# Substitutions in a nanobody designed against a DUF86 protein

The target was a DUF86 domain-containing protein from Methanosarcinaceae.

Target sequence: MRSPLLYLSEMIDAVEAIEDFTHGMDKEDFMCDAKTKSAVVRQFEILGEAAKAIPENIKLLVPDLPWSRIAGMRNRLIHAYFIVDYNLVWDTVENELPALKTRLETLQGELNKIDSP

Starting nanobody, numbered sequentially along its chain: QVQLVESGGGLVRPGGSLRLSCAASGSTISNYIMGWYRQAPGKQRELVARINSDGGTAYADSVKGRFTISRDNAKNAVYLQMNSLKPEDTAVYYCNAERGLLAEDEYWGQGTQVTVSS

Modelled complex:
Amino acid sequence: MRSPLLYLSEMIDAVEAIEDFTHGMDKEDFMCDAKTKSAVVRQFEILGEAAKAIPENIKLLVPDLPWSRIAGMRNRLIHAYFIVDYNLVWDTVENELPALKTRLETLQGELNKIDSP
Amino acid sequence: QVQLVESGGGLVRPGGSLRLSCAASGSTISNYIMGWYRQAPGKQRELVARINSDGGTAYADSVKGRFTISRDNAKNAVYLQMNSLKPEDTAVYYCNAERGLLAEDEYWGQGTQVTVSS
């Protein structure tokens, strides 16, 4: 049986990777860096896929976390015809990810208390 | 608490122009990402154009050069200027407002019909 902690760890790891990739950048740096843009988008895909794998009973423990929007972020970042909105990507990195990371770490702490042998 | 009402749809011949308007009420849209989507019968709803709060725009490839999205925060409104219309542009057009990728604040209008036909 796969533990919800594995998927949650994948989510946290993806957020941390995005933070590492964008460390020291402003928006202008990001928008001009094709390598970093591709890496960040890949981590958002991983984040969304891991969120889909979190069991529903676990999601209900923190119902105010935007589970469906996290799981669906790939579809909102990539338009029809695979056009990526990099302004929205950067806005998400700058303004939304720090709070998400904190909430995921809090949930991880709660699940460690429950799942400890 | 944002209500969106589209207007300006109608019947137009190929090569014609229409200007769609989306009037917002309940809250200012200045901090919202605004978009126009369309859905033709039997097809999935697709993005047509998006304008971010800082004015950055994105367009579907099929409309680039023909359609222009704009916003007027003072009037709490968003517009879609549609030029050189083609029969394949026939659809219900929807206005959308969202605060950000992870924020729960997302709102849709009821849609306005655009029909391009001879």
């Amino acid at each position: 049986m796969r533990s919800p902690l594995l998927y949650l760890s994948e989510m946290i790891d993806a957020v941390e990777a995005i933070e590492d990739f964008t460390h020291g950048m402003d928006k202008e740096d990001f928008m001009c860096d094709a390598k970093t843009k591709s890496a960040v988008v890949r981590q958002f895909e991983i984040l969304g896929e891991a969120a889909k794998a979190i069991p529903e009973n676990i999601k209900l423990l923190v119902p105010d976390l935007p589970w469906s929007r996290i799981a669906g972020m790939r579809n909102r970042l990539i338009h029809a015809y695979f056009i990526v909105d990099y302004n929205l990507v950067w806005d998400t990195v700058e303004n939304e990810l720090p709070a998400l990371k904190t909430r995921l770490e809090t949930l991880q702490g709660e699940l460690n208390k429950i799942d400890s042998p | 608490q944002v209500q969106l009402v589209e207007s300006g749809g109608g019947l137009v011949r190929p090569g014609g122009s229409l200007r769609l308007s989306c009037a917002a009420s309940g809250s200012t849209i200045s901090n919202y990402i605004m978009g126009w989507y369309r859905q033709a019968p039997g097809k999935q709803r697709e993005l047509v154009a998006r304008i971010n709060s800082d004015g950055g725009t994105a367009y579907a490839d099929s409309v680039k050069g023909r359609f222009t999205i704009s916003r007027d925060n003072a009037k709490n409104a968003v517009y879609l200027q549609m030029n050189s219309l083609k029969p394949e542009d026939t659809a219900v057009y929807y206005c959308n407002a969202e605060r950000g990728l992870l924020a729960e604040d997302e709102y849709w209008g009821q849609g306005t019909q655009v029909t391009v036909s001879s």

All structures and binding outcomes described here were predicted by computer rather than measured.

1. L101F and L102F replaced neighbouring leucines in the nanobody's CDR3 loop. Their original contacts were unknown, because the starting design could not be placed reliably on the target. Introducing the two phenylalanines brought a decline in predicted binding. The variant had no reliable placement either. The rings may have been too bulky, but neither could be blamed individually, and both were dropped.

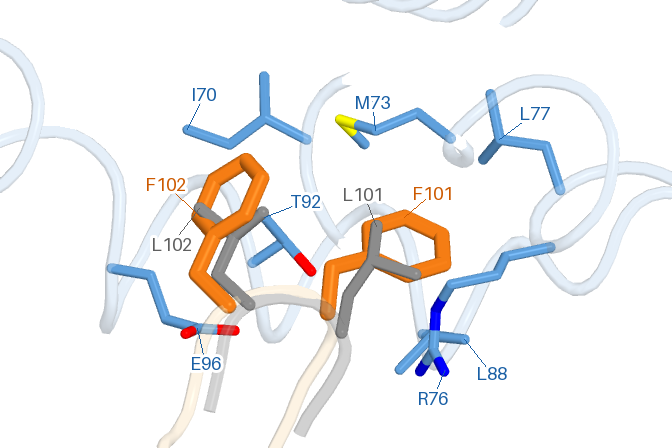
L101F and L102F near the target's Ile70, Met73, Leu88 and Glu96, with old side chains in gray, new ones in orange and target residues in blue. Here and below, any dashes link polar atoms that lie close in one sampled model; some don't hold up in repeat predictions, and the text doesn't count them.

2. L101R changed only the first of those leucines, whose partners were still unknown. The variant was predicted to be a weaker binder than the starting design and was set aside. Its position on the target remained uncertain, so no contact explained the loss, though a long, charged side chain apparently suited this spot less well than leucine.

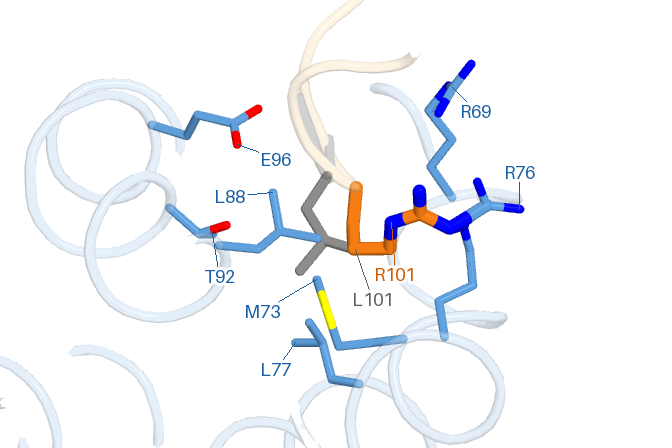
L101R with the target's Arg69, Met73, Arg76, Leu88 and Glu96.

3. Y59H exchanged a CDR2 tyrosine with no established contacts for a smaller, more polar ring. The modelled interaction with the target was essentially unaffected. The binding mode stayed unresolved, and Tyr59 was retained.

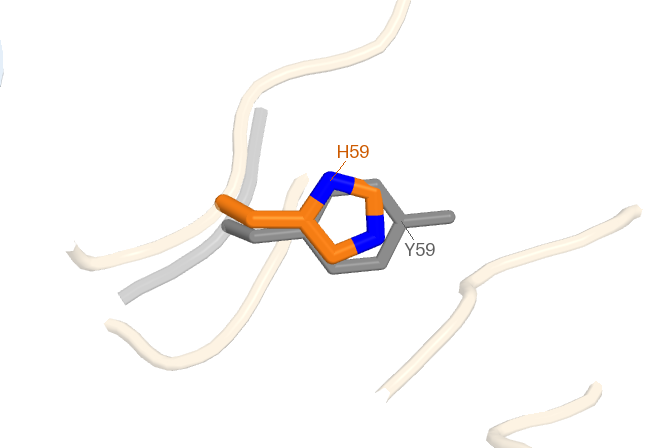
Y59H, with no target residue close enough to be drawn.

4. R50S shortened a CDR2 arginine, also without known partners, and removed its charge. Introducing serine produced no real shift in predicted binding, and Arg50 stayed. Since neither design docked convincingly, this said little about what the arginine might do in a well-formed interface.

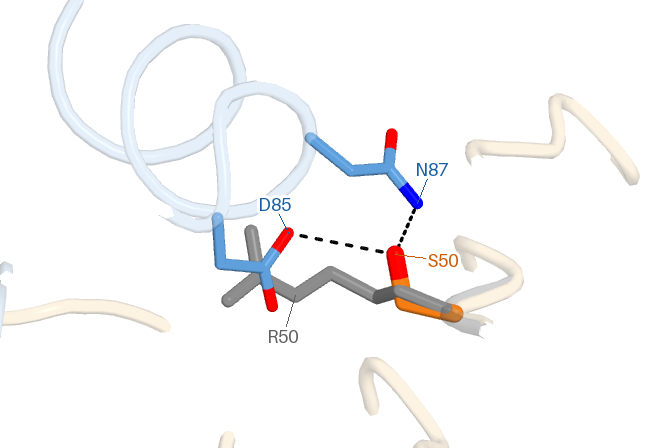
R50S with the target's Asp85 and Asn87, the old binder laid onto the new pose.

5. L101A trimmed CDR3's Leu101, which had no assignable contacts, to a methyl group. This variant was predicted to bind more strongly and became the best design so far. A credible complex now emerged, in which Ala101 lay against the target's Leu88 and made backbone hydrogen bonds to its Arg69 and Glu96. The small side chain probably let the main chain approach closely enough to bond, which would also explain why phenylalanine and arginine had not helped.

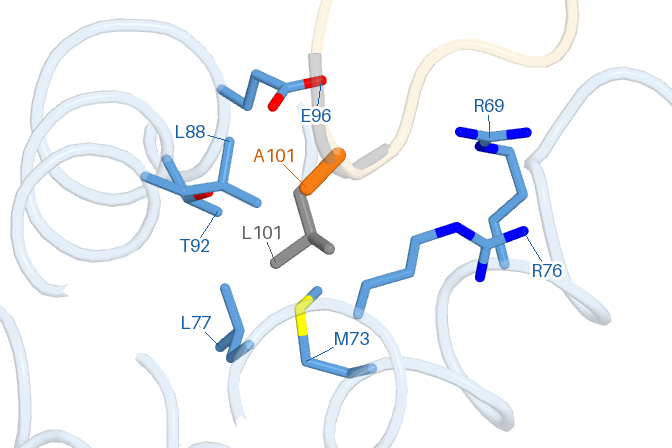
L101A with the target's Arg69, Met73, Leu88, Thr92 and Glu96.

6. A101E and E104Y were made together in CDR3. Ala101 had the contacts just described, while Glu104 rested against the target's Pro66 and Arg69. The predicted interaction suffered badly, and the pair was discarded. The variant no longer had a dependable placement. Glutamate may have crowded the site and repelled the target's Glu96, while tyrosine removed a negative charge beside its Arg69, but the effects could not be separated.

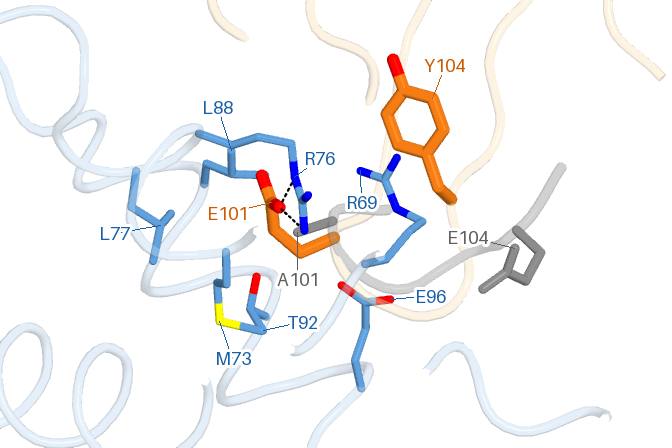
A101E and E104Y with the target's Arg69, Arg76, Leu88 and Glu96.

7. Y59I altered a CDR2 residue with no consistent target contact, and E98Q neutralised a CDR3 glutamate that formed a salt bridge with the target's Arg69. Introducing both lowered predicted binding, so neither was kept. The docking became uncertain. Glutamine may have given up the charge pairing without offering anything in return, although isoleucine could also have disturbed the nanobody's own packing.

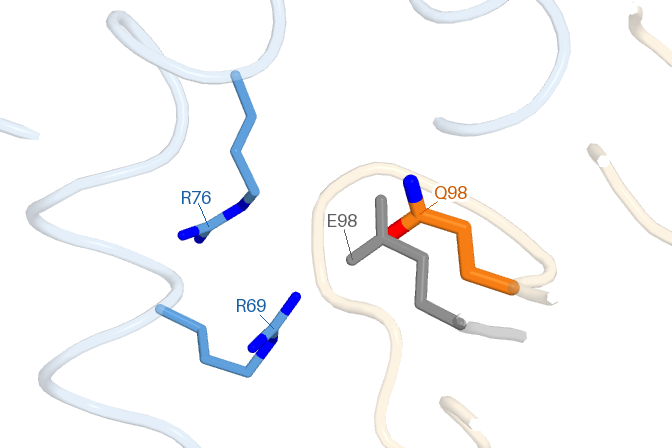
E98Q with the target's Arg69 and Arg76.

8. N52Q lengthened a CDR2 asparagine that grazed the target's Asn87 and Leu88. G100K added a side chain to a CDR3 glycine lying lightly against the target's Arg69, Asp91 and Glu96. The variant was expected to bind more weakly than the best design so far and was dropped. No trustworthy complex formed. Lysine might have seemed a match for the nearby acids, but the loop may have needed glycine's flexibility, or the glutamine may have been too long.

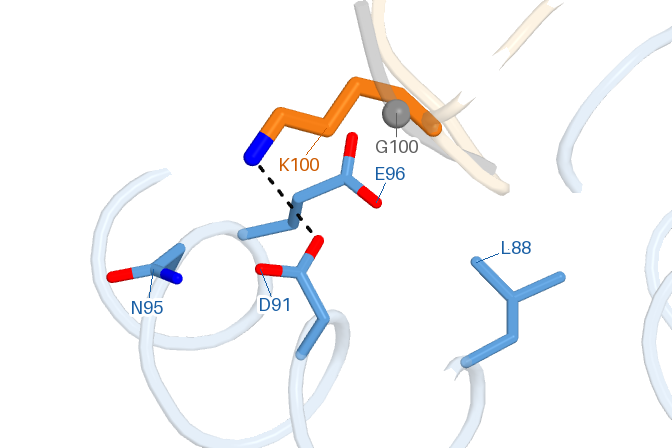
G100K with the target's Leu88, Asp91, Asn95 and Glu96.

9. N52A, made alone, removed the amide that brushed the target's Asn87 and Leu88. The modelled interaction suffered, and Asn52 was retained. The placement again became unreliable, which such light contacts did not readily explain. With both a longer and a shorter replacement appearing in poorer variants, asparagine's particular reach and polarity may have mattered.

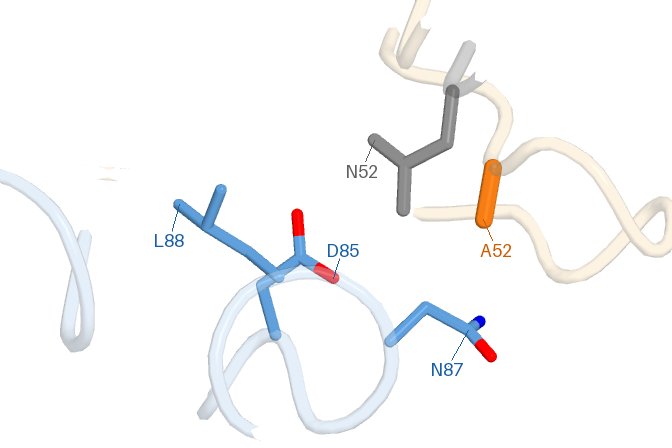
N52A with the target's Asp85, Asn87 and Leu88.

10. G56Y put a large ring on a CDR2 glycine that only just reached the target's Asn87. Introducing tyrosine led to a decline in computed binding, and the glycine stayed. The variant's contacts could not be resolved. Glycine allows backbone angles that strain other residues, so the substitution may have distorted the loop or simply lacked room.

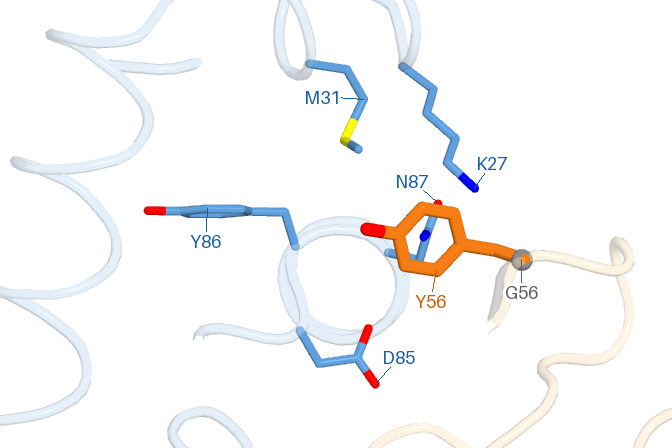
G56Y laid onto the earlier design's pose, with the target's Lys27, Met31, Asp85, Tyr86 and Asn87.

11. L102Q made a CDR3 leucine polar. Leu102 had nestled among the target's Ile70, Met73, Thr92 and Glu96, with its backbone hydrogen-bonded to Glu96. The variant was predicted to be a far weaker binder and was rejected. It lost its defined position on the target. Glutamine is close to leucine in size, so the likely cost was placing an amide, which needs water or bonding partners, against a largely hydrophobic patch.

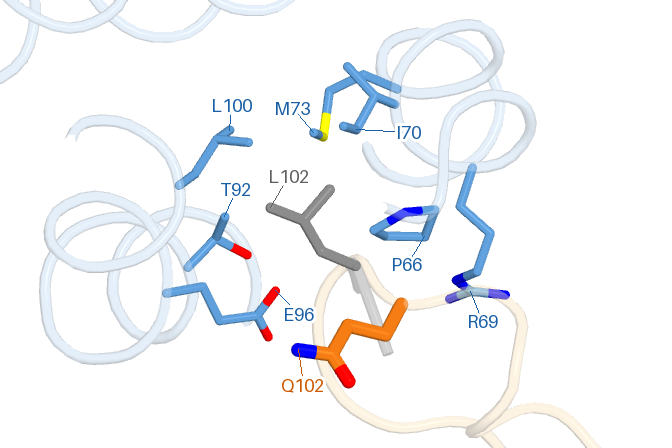
L102Q with the target's Ile70, Met73, Thr92, Glu96 and Leu100.

12. A58N changed a CDR2 alanine that sat against the target's Asp85, and E98F replaced the CDR3 glutamate paired with the target's Arg69. The predicted interaction benefited greatly, making this the best design so far. Asn58 still lay against Asp85, while Phe98 packed onto the target's Arg76 and Leu88. The nanobody's Gly100 and Ala103 gained backbone hydrogen bonds to Arg76, and its Ala101 gained contact with the target's Thr92 but lost its bond to Arg69. An aromatic ring can lie against both arginine and leucine, and may have reseated the loop, repaying the lost salt bridge as glutamine could not. Neither substitution was tested alone, however.

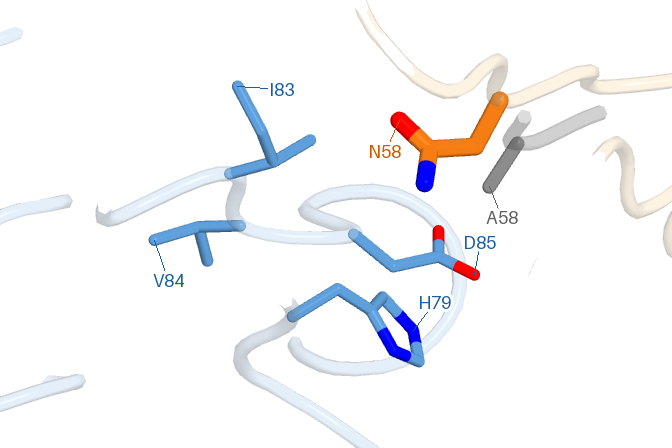
A58N with the target's His79, Ile83, Val84 and Asp85.

13. A101Y enlarged the CDR3 alanine, which now touched the target's Leu88 and Thr92 and made backbone hydrogen bonds to its Arg76 and Glu96. Introducing tyrosine caused a steep decline in predicted binding, and Ala101 was kept. The complex became ill-defined. As with every larger residue tried here, lack of space was the simplest explanation.

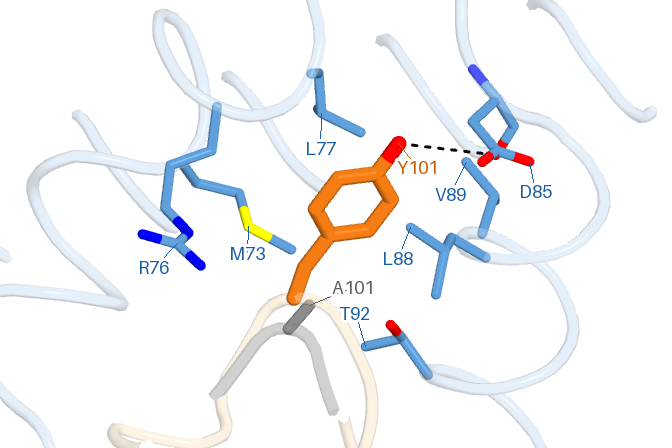
A101Y with the target's Met73, Arg76, Leu77, Leu88 and Thr92.

14. S53K replaced a CDR2 serine that made no lasting contact with the target. The variant was predicted to be a stronger binder and became the best design so far. Lys53 formed a salt bridge with the target's Asp91. Its long, positively charged side chain probably spanned a gap that serine could not, adding a contact without sacrificing one.

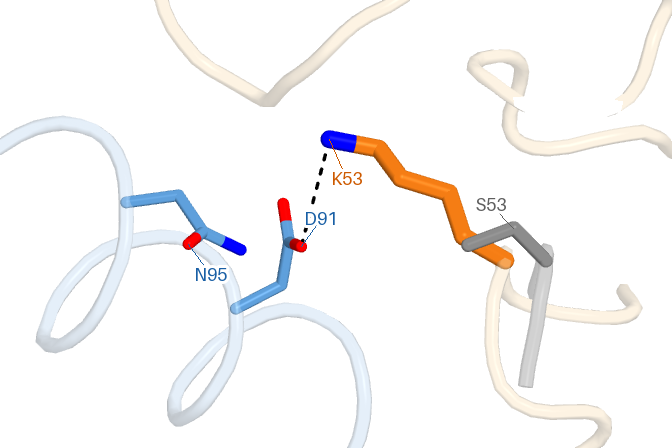
S53K with the target's Asp91 and Asn95.

15. D54Y replaced a CDR2 aspartate that formed a salt bridge with the target's Lys27, and R99Q replaced a CDR3 arginine that skimmed the target's Asp91. The modelled interaction suffered severely, and both were dropped. Tyr54 found no stable partner, while Gln99 kept only a faint contact with Asp91. The nanobody also lost the Lys53 salt bridge and a hydrogen bond from Asn52 to the backbone of the target's Asn87. Losing the Lys27 pairing may have loosened CDR2 more widely, though removing a positive charge near Asp91 could have contributed.

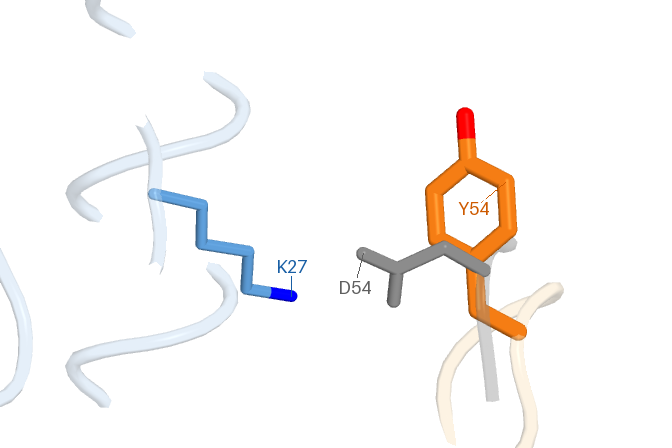
D54Y with the target's Lys27.

16. N58S shortened the CDR2 asparagine resting against the target's Asp85. Introducing serine gave no appreciable shift in predicted binding, so Asn58 remained. Ser58 hydrogen-bonded to Asp85, apparently an even trade for the asparagine's packing. This position seemed to accept either small polar residue.

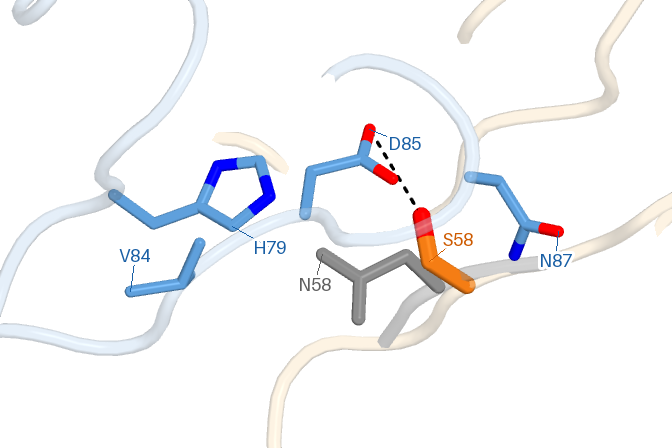
N58S with the target's His79, Val84, Asp85 and Asn87.

The best design overall was variant 14, carrying S53K, A58N, E98F and L101A. It was predicted to bind far better than the starting nanobody, with a well-defined interface.

Final sequence: QVQLVESGGGLVRPGGSLRLSCAASGSTISNYIMGWYRQAPGKQRELVARINKDGGTNYADSVKGRFTISRDNAKNAVYLQMNSLKPEDTAVYYCNAFRGALAEDEYWGQGTQVTVSS

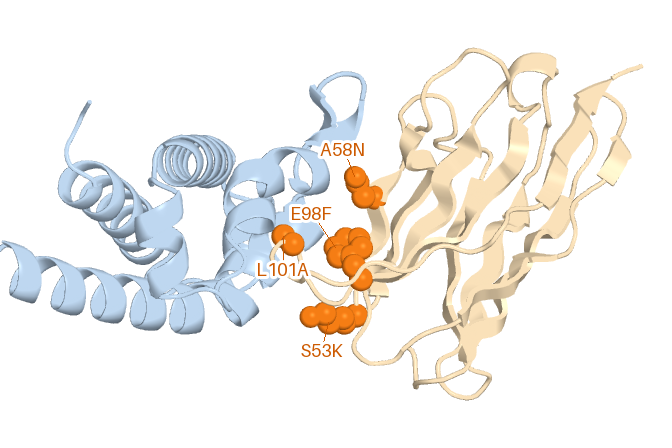
The whole final complex, with the target in pale blue, the nanobody in pale orange and side chains that differ from the start as orange spheres.

Against this target, the predictions favored a CDR3 lying close to the helices, its backbone hydrogen-bonded to the target's Arg69, Arg76 and Glu96. The clearest preferences in the nanobody were a very small side chain at 101 and a hydrophobic leucine at 102, against the target's Ile70, Met73 and Leu100. Phe98, beside the target's Arg76 and Leu88, belonged to the largest predicted gain, though it shared that step with Asn58. The nanobody's Glu106, never varied, paired with both target arginines.

In CDR2, the predictions favored complementary charges and small polar groups. The nanobody's Lys53 met the target's Asp91, Asp54 met Lys27, and Arg50 met Asp85, although Arg50 was tested only before a clear interface existed. Asn52 bonded to the backbone of the target's Asn87, and either asparagine or serine served at 58. Framework residues Leu47 and Asp61 added packing against the target's His79 and Ile83.

The predictions argued against bulk at nanobody positions 101 and 56, a polar replacement for Leu102, and removal of the Asn52 amide. They also suggested, from paired substitutions only, leaving Asp54, Arg99, Gly100 and Glu104 in place.